Interviewer: A tyrosine stands out near the end of the target's last helix. What protein is this, and what faces it?

Designer: It is an Acinetobacter protein containing an RNA polymerase sigma factor 70 region 4 type 2 domain, facing a three-helix minibinder of 75 residues. Every structure and binding effect here is inferred by computation, not observed.

Interviewer: The target sequence is: MNLNVEKQLWFSHVYQSQQSSLLSWFKHKLQHHHQSEDLSQEVFYRALKSDYCFEKIKEPQAWLMGIAKHVIIDYWRHQHVEHLYLDALAQLPEEYYPSAEYEVCIRETLYQVHLMLEKLPQRTAQVFLLSQLDGLTYRAISEKLDISEATVKRDMKQAFLACISLYNQTD

The starting binder, our first template, is: NSDENRTFGLLVNKVAFEAKKKGDSEILKISLDALAALAKIFDDDDDGDDDDEQIDEKMEKVRETFFKNLRKALQ

In silico complex, binder last:
């Protein structure tokens, strides 16, 4: 008896039984966007790579749906940042648009800001990211983190001053 | 526009990064001036301000100035 074979057969049956409904869920959430198929397959990839015990999973639909919710939240978060960035770039002259590698340029910019934010108190970095990546109002950030709006504003000030320091470095 | 104002900081960072990479000191200065103006919006001396709408109005002015200066620099 080969337990690895049993696990693979179990997963194959889960895939066959859940594939269509999971894809339909993504198509509904993404309004038939072309990436719905890729994201639904990402769910199965993450499930396969996880350290699951197939004998303990009594409701595979619920298990996959838990993973699917993480996948779609990650996708929307990624799209929100890229969308807002591209909208802002549309106001620039063409010579400052990203080249054919605009996705790499966006990630490089976020990486540089992230490195700067790592030098700041963790709350300060969190406030900046909630505002600039997640688009929360300053009142919503205050409520989410259970801090005063005055503290949120001080953290935003510190974050922008840190950005200035990032670009004033002599190299 | 509230959404444009809340993400404006990322745009200015992008322009600053590209200007520094290319050695464009005029565009870099415009970007650094915008970042300084953004930081000033949250200055303690102005903390009698107060709601998200008033902050958004100040950020919109910084954004308009930034694009005006950028267009002028690139003519």
């Amino acid at each position: 008896m080969n337990l690895n074979v049993e696990k693979q057969l179990w997963f194959s049956h889960v895939y066959q039984s859940q594939q269509s409904s999971l894809l339909s869920w993504f198509k509904h959430k993404l309004q038939h966007h072309h990436q719905s198929e890729d994201l639904s397959q990402e769910v199965f990839y993450r499930a396969l790579k996880s350290d699951y015990c197939f004998e303990k999973i009594k409701e595979p639909q619920a298990w996959l749906m838990g993973i699917a919710k993480h996948v779609i939240i990650d996708y929307w978060r990624h799209q929100h940042v890229e969308h807002l960035y591209l909208d802002a770039l549309a106001q620039l002259p063409e010579e400052y648009y990203p080249s054919a590698e605009y996705e790499v340029c966006i990630r490089e910019t976020l990486y540089q800001v992230h490195l700067m934010l790592e030098k700041l108190p963790q709350r300060t970095a969190q406030v900046f990211l909630l505002s600039q990546l997640d688009g929360l109002t300053y009142r919503a950030i205050s409520e989410k983190l259970d801090i005063s709006e005055a503290t949120v504003k001080r953290d935003m000030k510190q974050a922008f001053l840190a950005c200035i320091s990032l670009y004033n470095q002599t190299d | 526009n509230s959404d444009e104002n809340r993400t404006f900081g990322l745009l200015v960072n992008k322009v600053a990064f590209e200007a520094k990479k290319k050695g464009d000191s005029e565009i870099l200065k415009i970007s650094l001036d915008a970042l300084a103006a953004l930081a000033k919006i949250f200055d303690d001396d102005d903390d009698g301000d107060d709601d998200d709408e008033q902050i958004d109005e100040k950020m919109e002015k910084v954004r308009e100035t930034f694009f005006k200066n950028l267009r002028k620099a690139l003519q």

What does Leu35Phe do in the binder's second helix?

Designer: Predicted affinity is higher, and this mutant becomes the template. Both side chains lie against the target's Cys163, Ile164 and Tyr167, that prominent tyrosine. The broader ring probably covers this hydrophobic patch more fully.

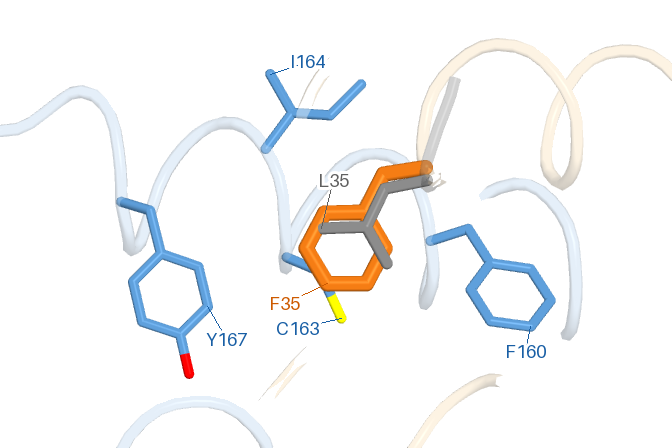
Leu35Phe beside target Cys163, Ile164 and Tyr167, with the old side chain gray, the new one orange and target residues blue. Here and below, any dashes link polar atoms that lie close in one sampled model; the text follows the consensus of the predictions, so the two can differ.

Interviewer: What about Asn13Tyr, Ala19Leu and Asp47Thr together?

Designer: The modelled interface deteriorates sharply, so the template stays. In the first helix, Tyr13 reaches the target's Gln112 and Cys163 but loses asparagine's side-chain hydrogen bond to Tyr167. Leu19 meets target Tyr96, and Thr47, in a loop, bonds to target Lys153. The ring may be too bulky, but the culprit is uncertain.

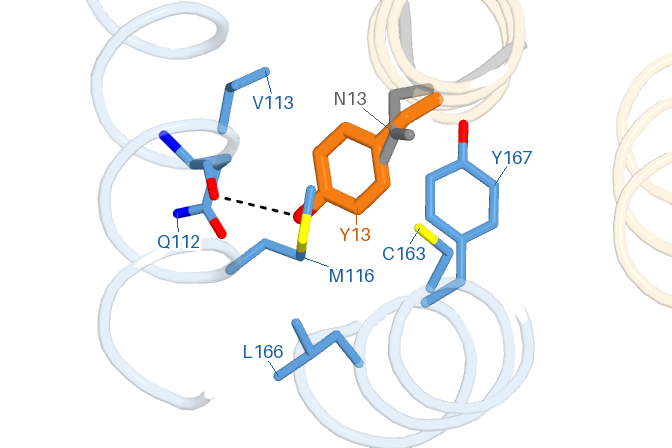
Asn13Tyr among target Gln112, Val113, Cys163 and Tyr167.

Interviewer: And Leu11Phe, Lys14Arg and Phe35Met?

Designer: Predicted affinity is much lower, and none is kept. Phe11 adds the target's Tyr85 to leucine's neighbours, while Arg14 trades target Cys105 for Thr109. Met35 keeps the same partners, so losing the ring could matter, though the effects cannot be separated.

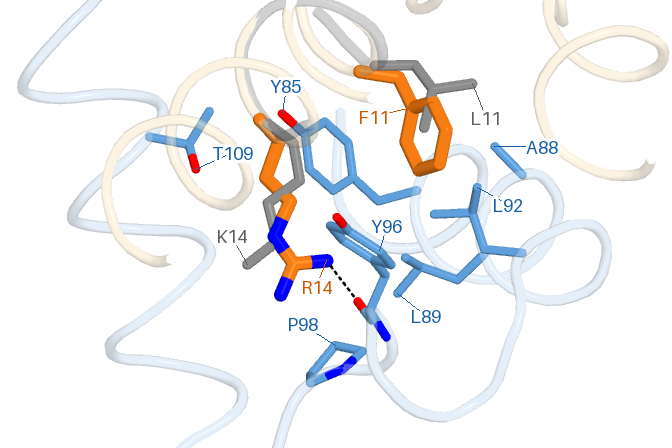
Lys14Arg and Leu11Phe near target Tyr85, Ala88, Leu92 and Thr109.

Interviewer: How does Asp50Glu fare, in the loop before the third helix?

Designer: The modelled interface is essentially unchanged, as is the template. Either residue bonds to the target's Lys153 through backbone, which presumably makes side-chain length unimportant.

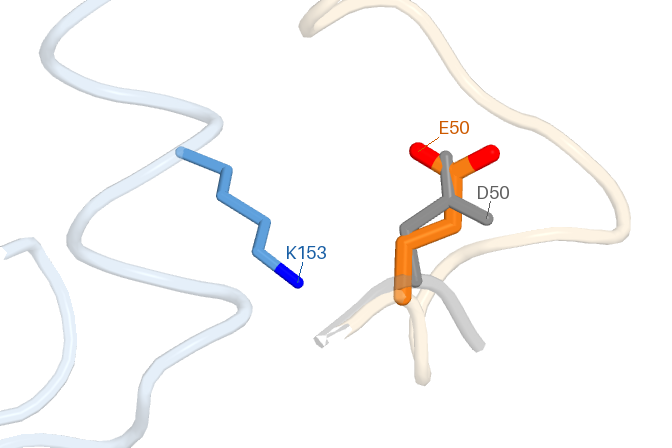
Asp50Glu beside target Lys153.

Interviewer: Suppose we combine Ala19Pro, Leu28Met and Phe42Leu.

Designer: Predicted affinity is far lower, and the mutant is dropped. It has no reliable placement, so its contacts are unknown. Phe42, in the second helix, normally nestles among the target's Tyr138, Lys153, Met156, Lys157 and Phe160, whereas Ala19 and Leu28 only graze the target. Leucine may underfill that pocket, or proline may disrupt the first helix.

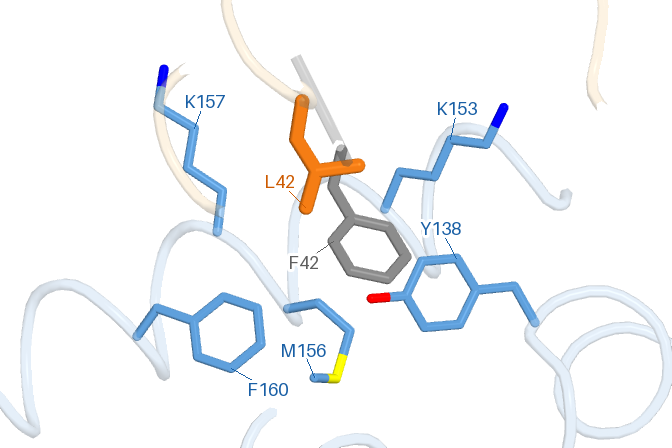
Phe42Leu with target Tyr138, Lys153, Met156, Lys157 and Phe160.

Interviewer: What happens with Asp3Arg, Asn13Met and Lys14Ile, all in the first helix?

Designer: The modelled interface improves, and all three enter the template. Met13 gives up the side-chain hydrogen bond to the target's Tyr167 but reaches Phe128 and Cys163, so a flexible hydrophobic chain plausibly suits this recess. Ile14 exchanges target Cys105 for Thr109, and Arg3 just brushes His80. No single replacement can claim the gain.

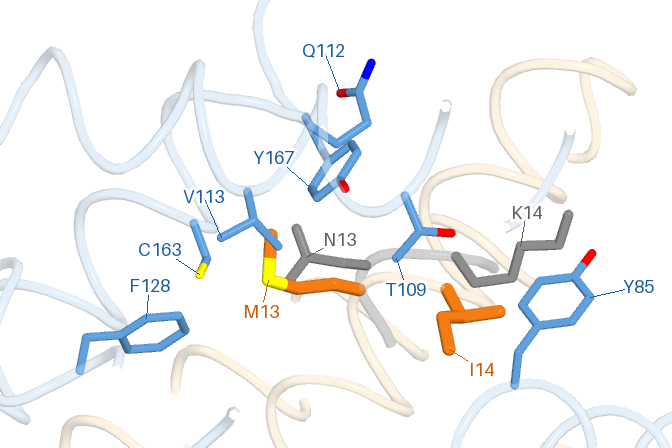
Asn13Met and Lys14Ile near target Tyr85, Thr109, Phe128 and Tyr167.

Interviewer: How about Arg6Leu, Ile14Arg and Arg63Lys?

Designer: Predicted affinity is lower, so we keep the template. Arg6 hydrogen-bonds to the target's Gln132 and the backbone of Gly135. Leu6 offers only packing, and nearby Gly9 and Leu10 also lose their bonds to Gln132. That loss may outweigh Arg14's new salt bridge to target Glu108. Lys63, in the third helix, makes no lasting contact.

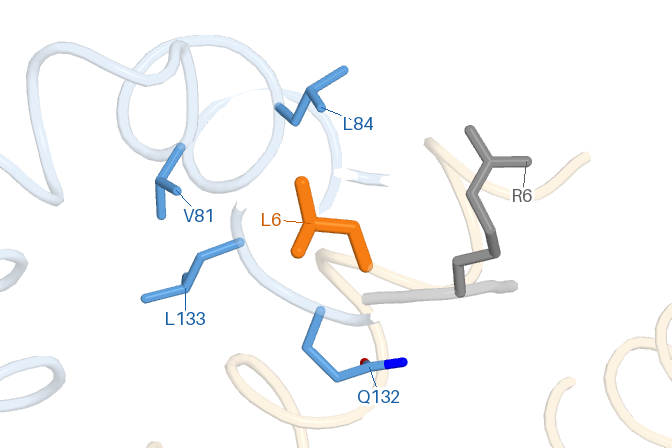
Arg6Leu near target Gln132 and Leu133, with the old binder laid onto the new pose.

Interviewer: And Ile14Gln by itself?

Designer: Predicted affinity is about level, and the template stands. Isoleucine rests against the target's Tyr85 and Thr109, while glutamine hydrogen-bonds to both. With hydroxyls alongside hydrophobic surface, this spot seems to accept either chemistry.

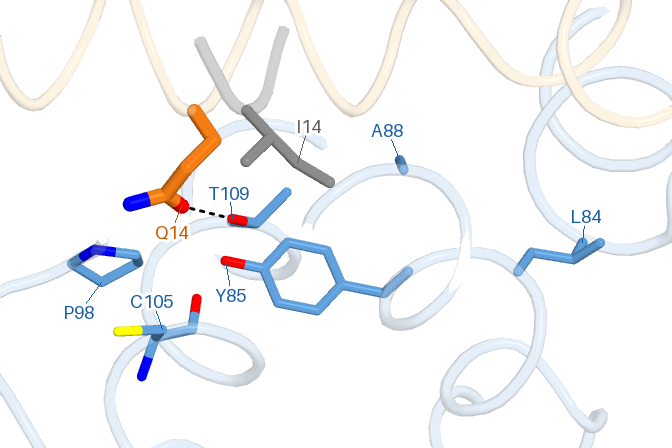
Ile14Gln near target Tyr85 and Thr109.

Interviewer: What if Ile14Gln comes with Phe17Tyr and Glu18Met, further along that helix?

Designer: The modelled interface holds steady, so they are not adopted. Gln14 bonds to the target's Tyr85, but Met18 loses glutamate's bond to it. Tyr17 stays against target Glu108 and Tyr167 while leaving Gln112. These exchanges may cancel out.

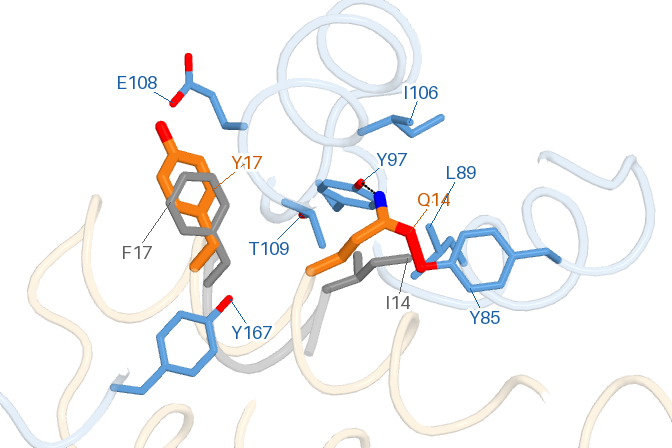
Ile14Gln and Phe17Tyr near target Tyr85, Glu108, Thr109 and Tyr167.

Interviewer: Now take Leu11Tyr, Ile14Gln and Met59Ile.

Designer: Predicted affinity is higher, making this the template. Position 11 shifts from the target's Ala88 to Leu92, a reasonable hydrophobic partner for a ring. Gln14 lies against target Cys105 and Thr109, and Ile59, like methionine, only skims Tyr138. Since Ile14Gln alone is neutral, the gain probably needs at least one of its companions.

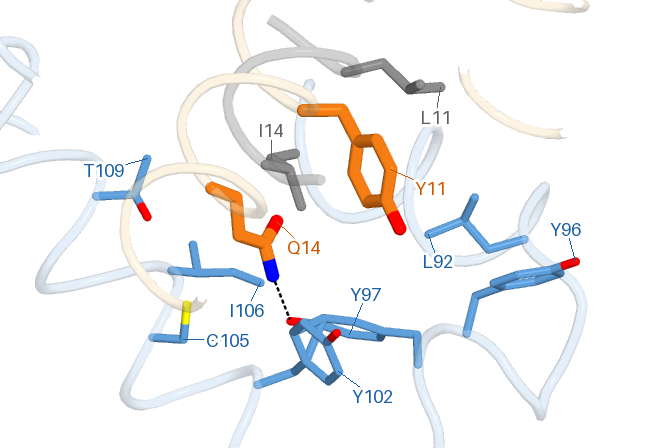
Ile14Gln and Leu11Tyr near target Leu92, Cys105 and Thr109.

Interviewer: On that template, what do Phe17Tyr, Glu18Met and Asp49Gly do?

Designer: The modelled interface is much the same, and none is retained. Met18 removes a negative charge near the target's Glu108 and reaches Tyr97, but Tyr17 loses Gln112 and Tyr167, perhaps offsetting that. Loop position 49 hardly meets the target either way.

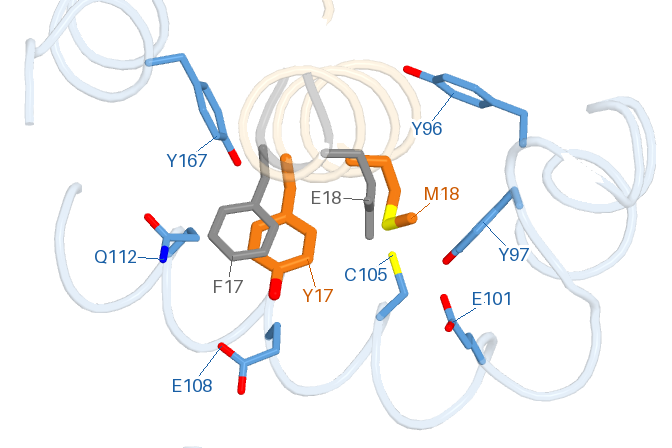
Phe17Tyr and Glu18Met near target Tyr97, Cys105, Glu108 and Tyr167.

Interviewer: And Glu18Met alone?

Designer: Predicted affinity barely moves, leaving the template as it is. Methionine adds the target's Tyr96 and Tyr97 and avoids the repulsion from Glu108. However, binder Lys21 loses its salt bridge to that glutamate, possibly evening the balance.

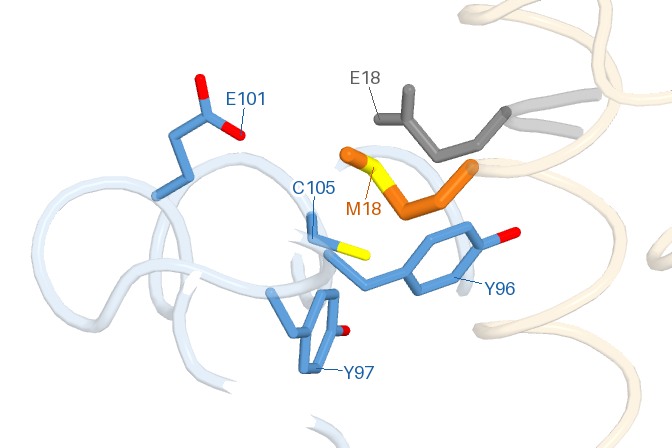
Glu18Met near target Tyr96, Tyr97 and Cys105.

Interviewer: What comes of Glu4Gln, Gly9Thr and Glu18Tyr?

Designer: The modelled interface deteriorates, and they are set aside. Gln4 loses glutamate's hydrogen bond to the target's Gln91, while Tyr18 stays on Cys105. Thr9 reaches target Gln132 and Phe160, but binder Arg6 and Thr7 lose contacts with Gln132. A side chain in place of glycine may crowd this close approach, though it is not tested alone.

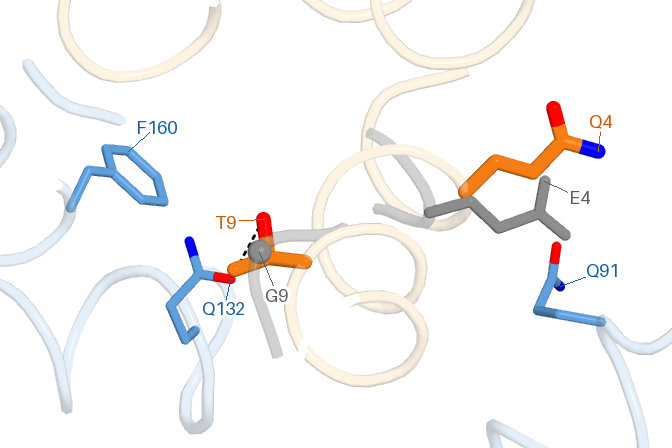
Gly9Thr and Glu4Gln near target Gln91, Gln132 and Phe160.

Interviewer: What does Phe17Tyr do on its own?

Designer: Predicted affinity is similar, so phenylalanine remains. Both rings lie against the target's Glu108, Gln112 and Tyr167. The hydroxyl adds a hydrogen bond to Glu108, which may only repay the cost of displacing water.

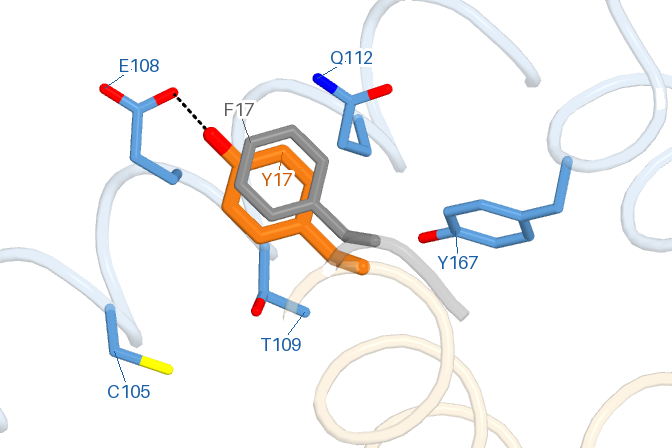
Phe17Tyr beside target Glu108, Gln112 and Tyr167.

Interviewer: How do Arg6Phe, Lys20Gln and Leu38Glu fare?

Designer: The modelled interface deteriorates badly, and the template is kept. Phe6 loses arginine's hydrogen bonds to the target's Ser131, Gln132 and Gly135. Gln20 still bonds to the backbone of target Tyr167, but no longer to Gln169. Glu38 puts a charge against target Phe160, where leucine offers hydrophobic contact. Each could contribute.

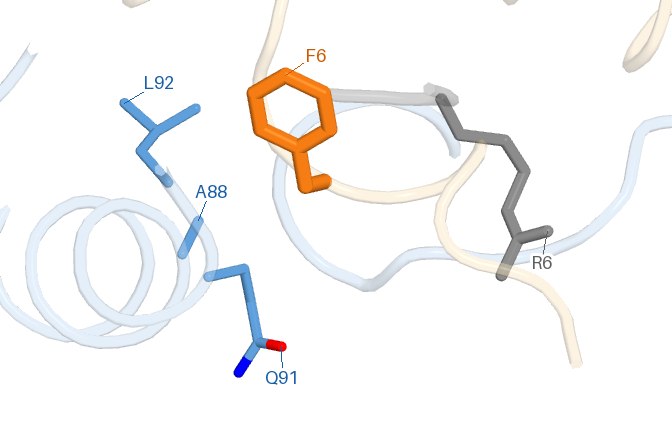
Arg6Phe with target Ala88, Gln91 and Leu92, the old binder laid onto the new pose.

Interviewer: What about Leu10Trp?

Designer: There is no clear change in predicted affinity, so leucine stays. Tryptophan swaps the target's Tyr85 and Leu133 for Ala88, Thr109, Leu110 and Val113, keeping the backbone bond to Gln132. There seems to be room, but binder Tyr11 and Gln14 lose some packing.

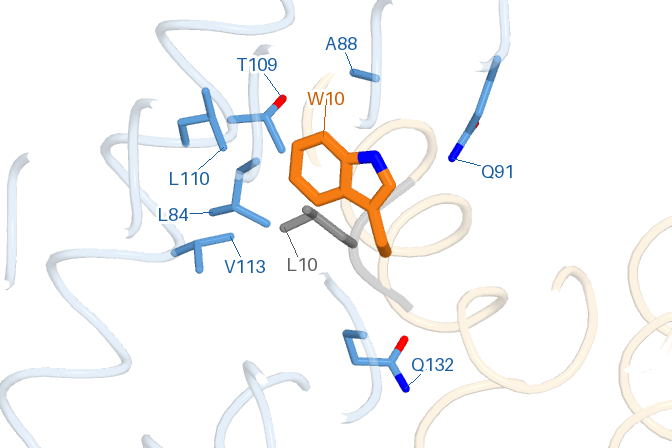
Leu10Trp among target Ala88, Thr109, Leu110, Val113 and Gln132.

Interviewer: And Leu70Ile, in the third helix?

Designer: The modelled interface is comparable, and the template is unaltered. Isoleucine leaves the target's Tyr96 and just grazes Leu92, while binder Ile27 picks up Tyr96, perhaps compensating.

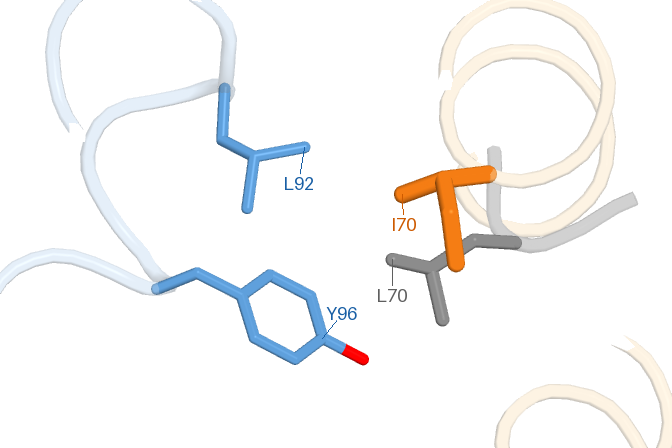
Leu70Ile near target Leu92 and Tyr96.

Interviewer: Which design is best overall?

Designer: The template carrying Asp3Arg, Leu11Tyr, Asn13Met, Lys14Gln, Leu35Phe and Met59Ile. Its predicted affinity is much higher than the starting binder's, and its interface is modelled with confidence.

Its sequence is: NSRENRTFGLYVMQVAFEAKKKGDSEILKISLDAFAALAKIFDDDDDGDDDDEQIDEKIEKVRETFFKNLRKALQ

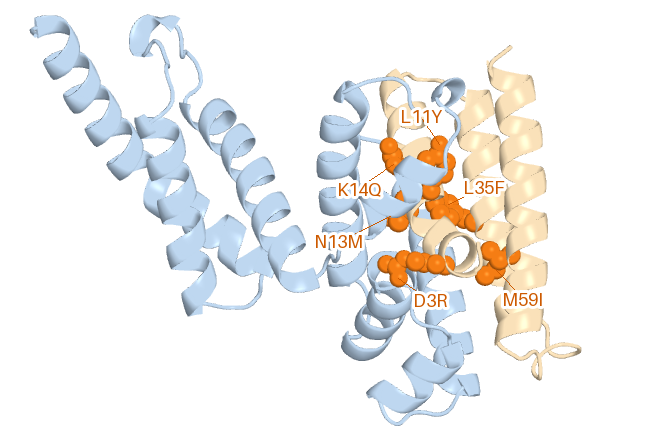
The final complex, target pale blue and binder pale orange, with side chains that differ from the start as orange spheres.

Interviewer: So what does this target want from a binder?

Designer: The predictions favor hydrophobic cover along its last helix. Binder Phe35, the only gain isolated, covers Cys163, Ile164 and Tyr167. Flexible Met13 and aromatic Phe17 also meet Tyr167, while Leu38 and Phe42 cover Phe160. Polar anchors complete the modelled interface: binder Arg6 at Gln132 and Gly135, Lys20 at the backbone of Tyr167 and Gln169, Asp43 at Lys157, and Asp52 at Thr137 to Arg139. Binder positions 10, 17, 18, 50 and 70 tolerate the single replacements tried, and 14 takes isoleucine or glutamine.

The cautions are less certain, because they come from combined replacements. The predictions favor keeping Arg6, Gly9 and the rings at 35 and 42, and avoiding tyrosine at 13, arginine at 14, proline at 19 and a negative charge at 38.